Fitting a nanobody to a putative quinol monooxygenase

A protein surface that mixes greasy side chains with charged ones poses an awkward chemical problem. A binder gains by shielding the greasy parts from water, but pays for any charge it buries without a partner. The site here, on a putative quinol monooxygenase from Pedobacter, was such a surface, with leucines and an isoleucine lying among lysines and glutamates on helices and a neighbouring strand. All the structures and outcomes below came from a structural model and are plausible but untested predictions.

The target sequence: MTFVIVGFVNTLTFAQSVQMVRIAKLEIYPEHLAQYKKLLEEEITSSIKKEPGVLTLYAVAEKDRPNFITIFETYLDEQAYQKHLKSPHFIKYKTSTEKMVKNLELIPCLPISLGAKQKH

The starting nanobody: QVQLQESGGGLVAAGGSLRLSCAASGNIFSIDFFGWYRQAPGKERELVASIWSDGDTYYADSVKGRFTISRDNAKNTVYLAMASLKPEDTAVYYCAAMDLSGLLRRRKREGDSVYWGQGTQVTVSS

In silico complex, binder last:
């Protein structure tokens, strides 16, 4: 069935390795929120553009609490994640934003289903 | 906790050289990453050069070919050799360090992921 699903949805074609999935939950100090979001956008844009192994970086803010941010992250595999951690754009983000972050929780996840429409 | 102490800053004429050092001390288990940052007055802090424990390096375009980063893992010390210095290199230079466990930490309250030195001034006169 999994290989039949690969035939159904091209964007779920990573059949031989289990994607690495993480959720990051952040609370940002309100006085830093605008600058934090700028730095996060730069990091995400660079990661998606430059790293084939960074598959998904979806960052959202809570509507009623915009300084509470959740990032859904998927990577091709553990090696891709480790390479991402060493990238200049991630390091710039991490070191520049460290004092802007009041709380951080990193939650490793087991995928149940990773559906997305292909944008093309 | 890890403490970082920079040294080697000062006043130097344009075209000159300086070597910055940053020694890590305290509760050091391992340091996977060292970076040198700089901040000029009124400007944002920028990453200048970095080095990983396996020797991987990065340089900002503005310093490529003029600056060299190196580390002594036995001493937990990072160096920045700065040559052909220009007035625009004038800034406070900061050392940063991380271990990979900090990047994998589930919660911020379990410890810091990034450690900073207090900075050393570099002034390049024309």
């Amino acid at each position: 069935m999994t290989f039949v699903i690969v035939g159904f949805v091209n964007t779920l074609t990573f059949a031989q390795s289990v994607q690495m999935v993480r959720i990051a939950k952040l609370e940002i100090y309100p006085e830093h929120l605008a600058q934090y979001k700028k730095l996060l956008e730069e990091e995400i844009t660079s990661s998606i553009k430059k790293e084939p192994g960074v598959l998904t970086l979806y960052a959202v803010a809570e509507k009623d609490r915009p300084n509470f941010i959740t990032i859904f992250e998927t990577y091709l595999d553990e090696q891709a994640y480790q390479k991402h951690l060493k990238s200049p754009h991630f390091i710039k983000y991490k070191t520049s934003t460290e004092k802007m972050v009041k709380n951080l929780e990193l939650i490793p996840c087991l995928p149940i289903s990773l559906g997305a429409k292909q944008k093309h | 906790q890890v403490q970082l102490q920079e040294s080697g800053g000062g006043l130097v004429a344009a075209g000159g050289s300086l070597r910055l050092s940053c020694a890590a001390s305290g509760n050091i288990f391992s340091i996977d990453f060292f970076g040198w940052y700089r901040q000029a007055p009124g400007k944002e802090r920028e990453l200048v050069a970095s080095i990983w424990s396996d020797g991987d390096t990065y340089y900002a375009d503005s310093v490529k070919g003029r600056f060299t980063i190196s580390r002594d893992n036995a001493k937990n010390t990072v160096y920045l050799a700065m040559a052909s210095l220009k007035p625009e290199d004038t800034a406070v230079y900061y050392c940063a360090a991380m271990d990979l466990s900090g990047l994998l930490r589930r919660r911020k309250r379990e410890g810091d992921s990034v450690y900073w030195g207090q900075g050393t001034q570099v002034t390049v006169s024309s």

Numbering runs sequentially along each chain and follows no antibody scheme. Each step made a few substitutions in the nanobody's binding loops, CDR1 to CDR3, starting from the best design so far, the incumbent.

Step 1 combined D54N in CDR2 with V114P in CDR3. D54 had formed a salt bridge with target K86, and V114 had rested against target T95 and E98. The result was a large predicted loss, and the model could not place the nanobody reliably. Asparagine lacks the charge for a salt bridge, while proline constrains the backbone, so either could have been responsible.

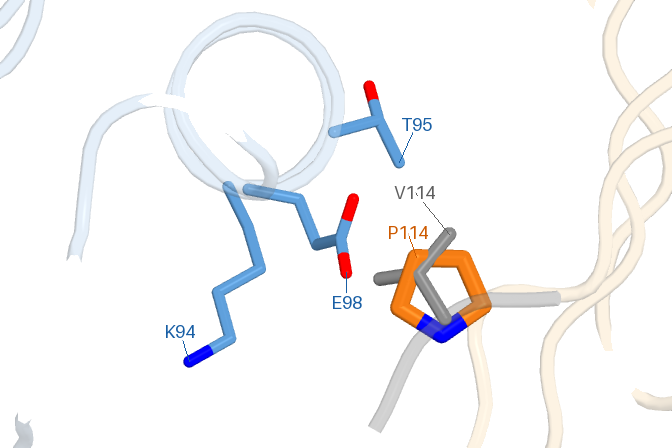
V114P beside target K94, T95 and E98, with the old side chain in gray, the new one in orange and the target's residues in blue. Each close-up shows one of several predicted models, with close polar atoms joined by dashes; a bond that most other predictions lack is treated as absent in the text.

Step 2 made F34Y in CDR1 and K108G in CDR3. F34 had no lasting contact with the target. K108 had paired with target E98, lain against target V101, N103 and L104, and hydrogen-bonded to the backbone there. This variant outperformed the start in silico and became the incumbent. Y34 stayed off the interface, and G108 only grazed the target strand. The nanobody shifted, bringing its L104 onto target L85 and L106 and its framework E44 to target K92, while its Y37 let go of target T95. Glycine may have freed the loop to settle differently, though its effect cannot be separated from that of F34Y.

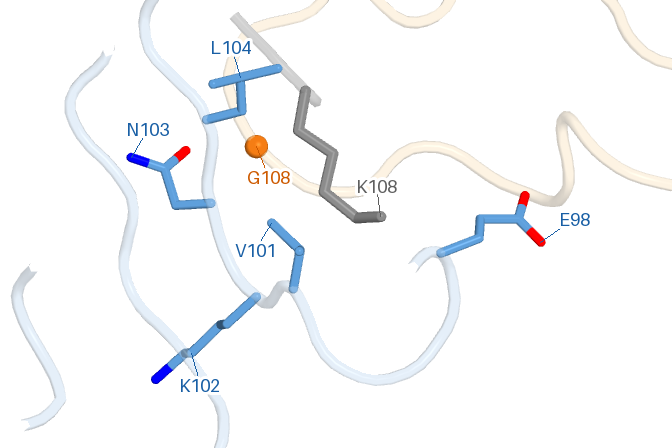
K108G with target E98 and the stretch from V101 to L104.

Step 3 changed CDR2 with W52R and D56A. W52 had covered target K86 and I91, and D56 had made a salt bridge to the same lysine. By the model, the variant was far less likely to bind, and no dependable pose emerged. Removing an acid and replacing an aromatic ring with a positive charge probably made this loop a poor host for a lysine.

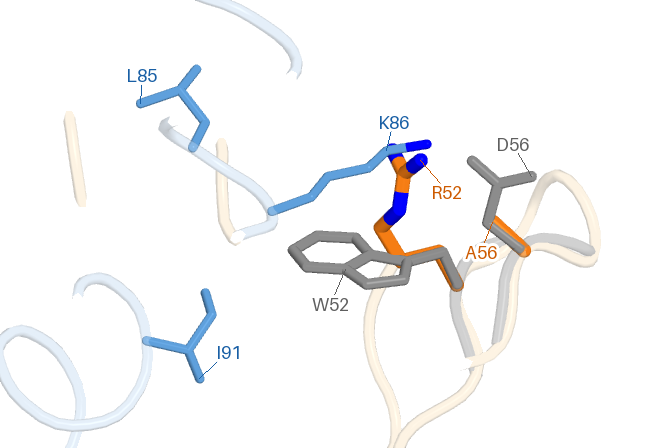
W52R and D56A near target L85, K86 and I91, with the variant laid onto the earlier pose.

Step 4 brought Y58I in CDR2 together with M98S and S113K in CDR3. On the target, Y58 had touched P88, M98 had touched I91 and T95, and S113 had a backbone hydrogen bond with E98. A large predicted loss followed, leaving no trustworthy structure to inspect. Smaller side chains at binder positions 58 and 98 may have uncovered nonpolar surface, but the new lysine could also have mattered.

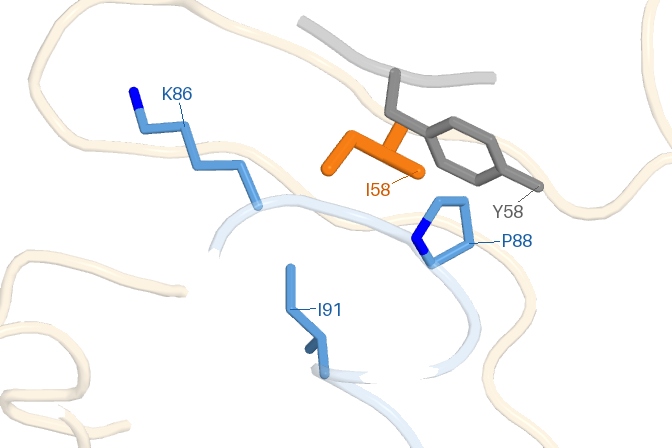
Y58I beside target K86, P88 and I91.

Step 5 tried D56Q, R106K and S113H. D56 had paired with target K86, while in CDR3, R106 had brushed target L104 and S113 had bonded to target E98. The design underperformed badly in silico, with no convincing placement. As in steps 1 and 3, an acidic partner of target K86 was gone, a plausible cause that was never tested alone.

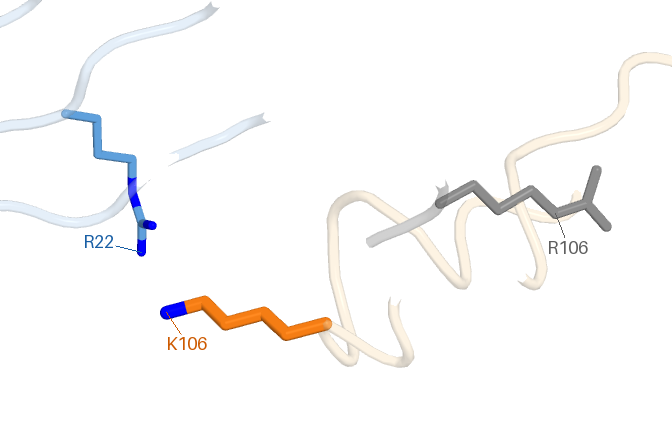
R106K and target R22, with the variant superimposed on the earlier pose.

Step 6 put aromatic rings into CDR3 through L104F and R107Y. Binder L104 had nestled against target L85 and L106, and R107 had a salt bridge with target E105. The predicted loss was again large, and the binding geometry was uncertain. Phenylalanine may have fitted poorly in the leucine's space, and tyrosine could not supply the arginine's charge.

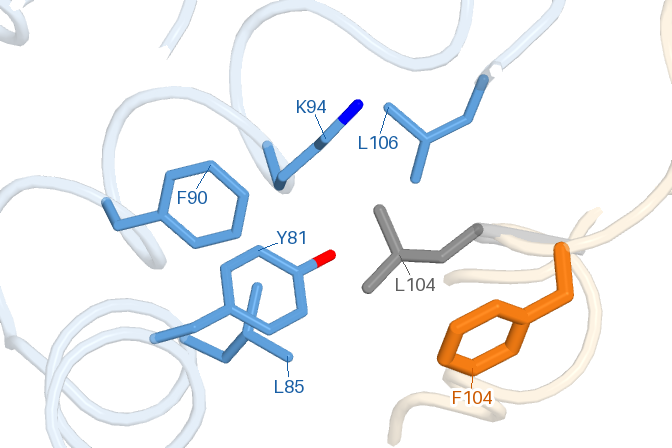
L104F among target Y81, L85, F90, K94 and L106, with the variant laid onto the earlier pose.

Step 7 made L104N, G108Y and V114R. Binder L104 had met the target's leucines, G108 had skimmed its strand, and V114 had sat on target T95 and E98. The model rated this variant much less likely to bind and gave it no reliable pose. A polar amide on a greasy patch could explain that, as could the extra bulk at either of the other positions.

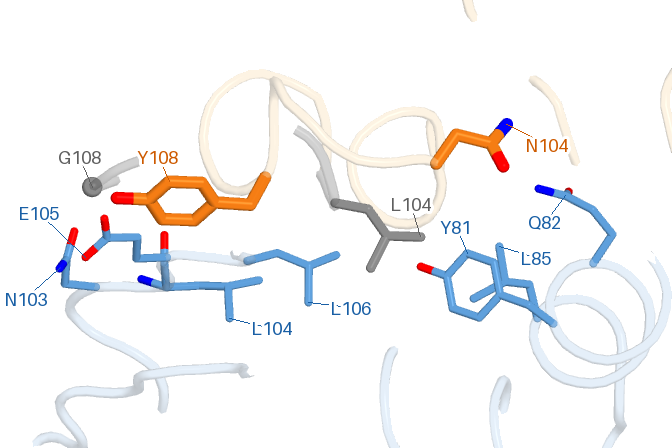
L104N and G108Y near target Y81, L85 and N103 to L106, with the variant overlaid on the earlier pose.

Step 8 combined Y58P, R106S and R107D. Y58 had leaned on target P88, R106 had lightly touched target L104, and R107 had paired with target E105. The variant underperformed the incumbent in silico. In a shifted pose, S106 reached target R22 and P108, but P58 made no steady contact and D107 only grazed target L106. Losing the ring and reversing a paired charge probably outweighed the new contacts.

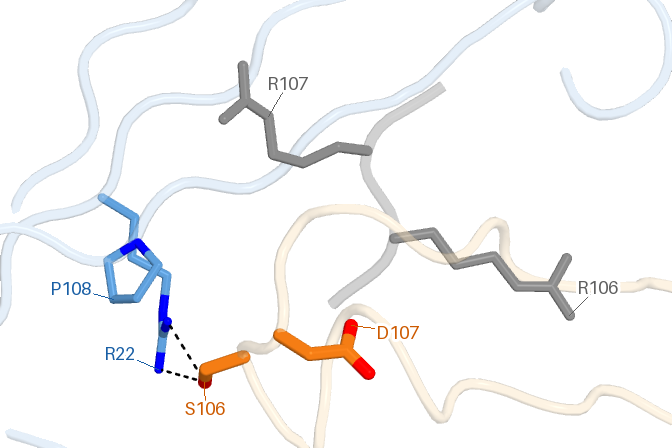
R107D and R106S with target R22 and P108, and the old binder laid onto the new pose.

Step 9, still working from the step 2 design, made F33Y in CDR1 and M98I and D112N in CDR3. F33 and M98 had both touched target I91, with M98 also reaching target T95. D112 had paired with target K99 while sitting close to the like charge of target E98. This was a predicted gain, and all three substitutions were carried forward. Y33 stayed on target I91, I98 kept target T95, and N112 made only glancing contact. Binder L103 gained target E98, while binder E44 and R107 lost their salt bridges. Relief of repulsion between the acids is an attractive explanation, but no variant isolated it.

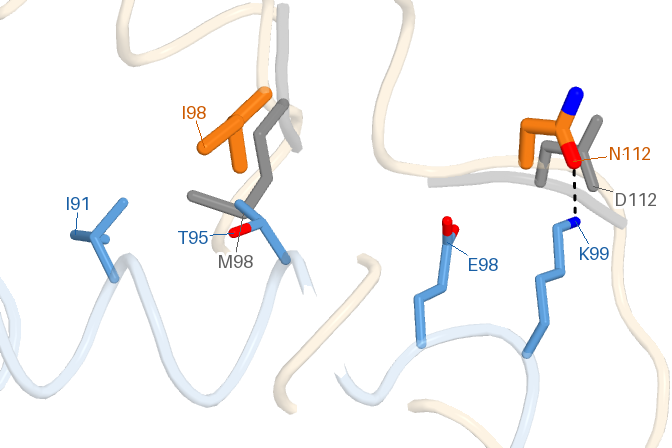
M98I and D112N beside target I91, T95, E98 and K99.

Step 10 introduced W52F, S101A and R106S. W52 had lain over target K86 and I91, S101 in CDR3 had no regular partner, and R106 had skimmed target N103 and L104. The new design was more likely to bind, by the model, and took over as incumbent. F52 kept the tryptophan's partners, A101 stayed clear of the target, and S106 hardly reached it. Elsewhere, binder L100, L103 and S113 gained contacts with target I91, T95 and E98 respectively, so the benefit may have come indirectly, from CDR3 resettling.

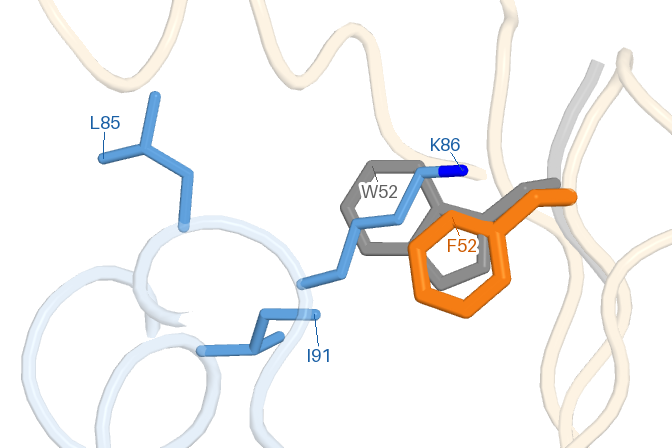
W52F next to target L85, K86 and I91.

Step 11 paired F52L with V114L. F52 had covered target K86 and I91, and V114 had touched target T95. The pair produced a large predicted loss. L114 added target E98, but L52 lost target I91, the pose moved, and the salt bridges from binder D54 and D56 to target K86 broke. An aromatic ring at position 52 may have helped hold that lysine and the acids together.

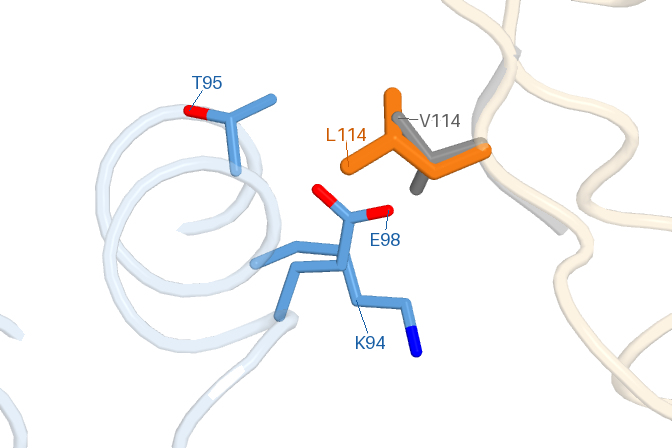
V114L near target K94, T95 and E98, with the old binder superimposed on the new pose.

Step 12 made L100I, S106D and R107E in CDR3. L100 had rested on target I91, S106 had brushed target E98 and L104, and R107 had hydrogen-bonded to target N103. Binding became less likely, by the model. I100 kept its partner and D106 lay against target E105, while E107 only grazed target L104. The added acids were probably unwelcome so near the target's glutamates.

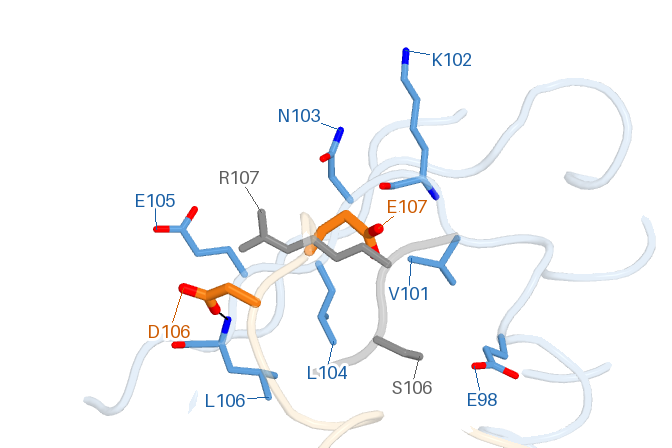
R107E and S106D alongside target E98 and V101 to L106.

Step 13 applied F52W and G102K to the step 10 design. F52 had contacted target K86 and I91, whereas G102 in CDR3 had no steady contact. The variant outperformed the incumbent in silico and replaced it. W52 held the same partners, and the binder's new K102 found none. Binder R107 gained target V101 and N112 gained a backbone hydrogen bond with target E98, while L100 loosened from target I91. Since the swap at position 52 had now accompanied gains in both directions, neither ring could be called superior.

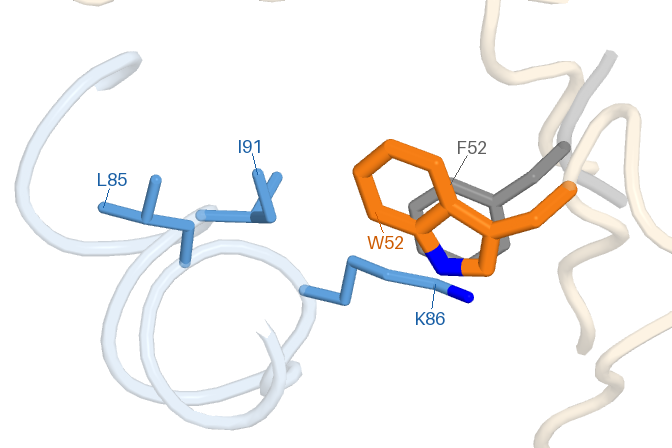
F52W next to target L85, K86 and I91.

Step 14 tried L100I, S106N and G111F, all at CDR3 positions in faint contact: L100 with target L85 and I91, S106 with target E98 and L104, and G111 with target E98 and K99. The design underperformed by a wide margin in silico. The new side chains scarcely engaged, binder R107 came off target V101 and N103, and binder R109 came off target Y29. A bulky ring in place of glycine may have distorted the loop.

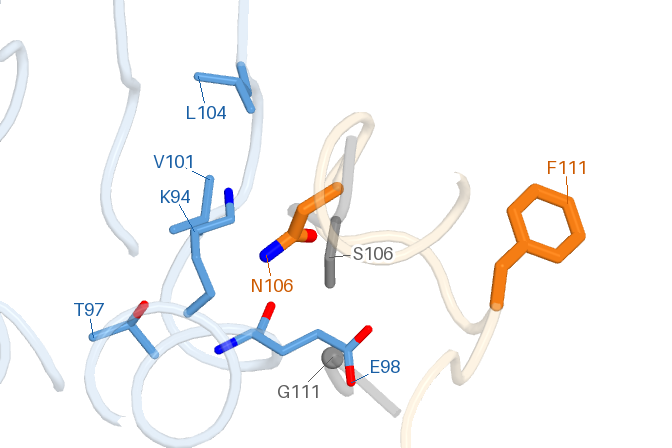
G111F and S106N near target K94, E98, V101 and L104, with the old binder laid onto the new pose.

Step 15 combined Y58W and S106D. Y58 had sat against target P88, and S106 had lain at the edge of target E98 and L104. The outcome was a large predicted loss. W58 still met the proline and D106 made little contact, but binder L103 lost target T95 and R107 again left target V101 and N103. An acid near target E98 or an oversized ring might have been the trigger, though the contacts hardly explained so large a drop.

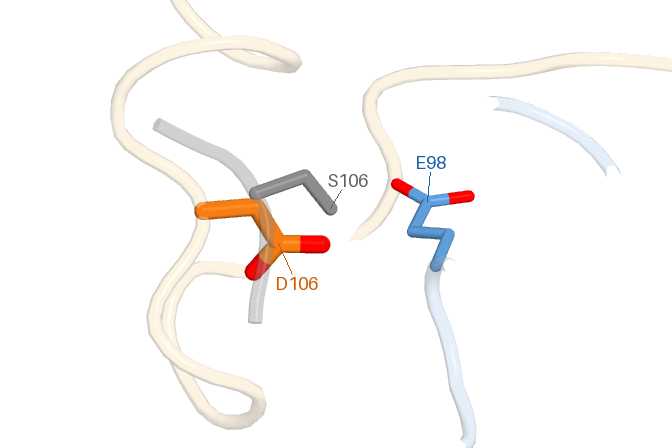
S106D beside target E98.

Step 16 made L103G and N112L. L103 had pressed against target K94 and T95, and N112 had a backbone hydrogen bond with target E98. This variant was far less likely to bind, by the model. It adopted a different pose, with L112 on target V101 and G103 just brushing target L106. The leucine at binder position 103 had plausibly been anchoring CDR3 to the helix.

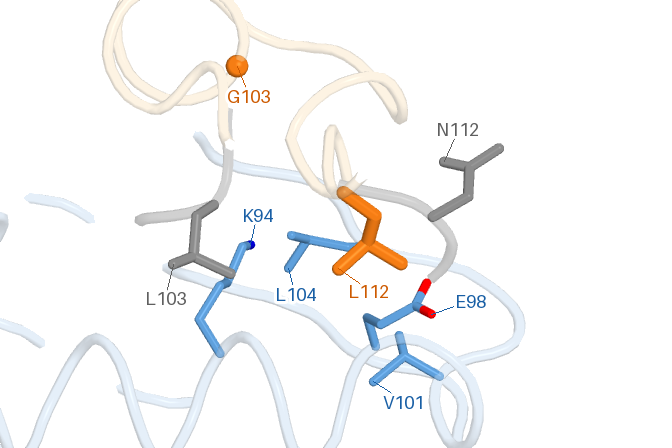
L103G and N112L with target K94, E98, V101 and L104, and the old binder overlaid on the new pose.

Step 17 introduced S106T and G111D. Both old residues had grazed target E98, with S106 also near target L104 and G111 near target K99. A predicted loss resulted. T106 settled against target E98, and D111 made a backbone hydrogen bond with target K99. Binder N112 moved its hydrogen bond from that glutamate to that lysine. The new contacts may not have repaid the cost of another acid or the loss of a flexible glycine.

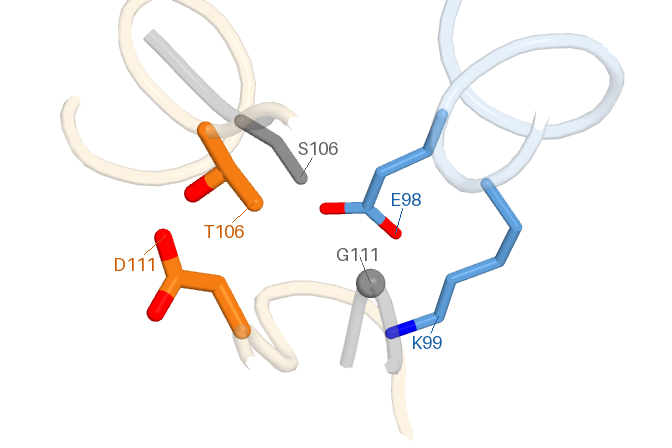
S106T and G111D beside target E98 and K99.

The step 13 design was therefore the best overall, a large predicted gain over the start with a confidently modelled interface. It carried F33Y, F34Y, M98I, S101A, G102K, R106S, K108G and D112N, with tryptophan restored at position 52.

Its sequence: QVQLQESGGGLVAAGGSLRLSCAASGNIFSIDYYGWYRQAPGKERELVASIWSDGDTYYADSVKGRFTISRDNAKNTVYLAMASLKPEDTAVYYCAAIDLAKLLRSRGREGNSVYWGQGTQVTVSS

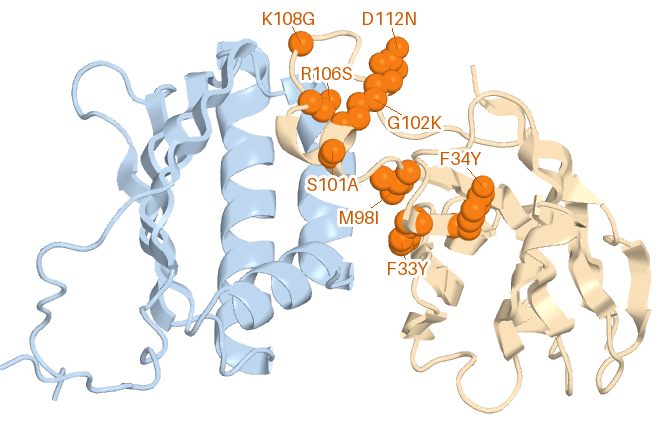
The whole final complex, with the target in pale blue, the binder in pale orange and the side chains that differ from the start as orange spheres.

The predictions favored a binder that surrounded target K86 with acids at positions 54 and 56 and an aromatic ring, tryptophan or phenylalanine, at 52. That ring and binder Y33 covered target I91, while binder Y58 lay on target P88. In CDR3, the favored design placed aliphatic side chains at 103, 104 and 114 against target L85, F90, K94 and T95. Binder G108 made a backbone hydrogen bond with target V101, as N112 and S113 did with target E98. Binder R107 lay along target V101 and N103, and R109 reached target Y29 and E31.

Because substitutions always came in groups, the cautions are inferences. The predictions favored keeping the CDR2 acids and rings and the leucines at binder positions 103 and 104, with serine at 106 and glycines at 108 and 111. They went against adding bulk at those glycines, and against placing acids in the part of CDR3 that faced target E98 and E105.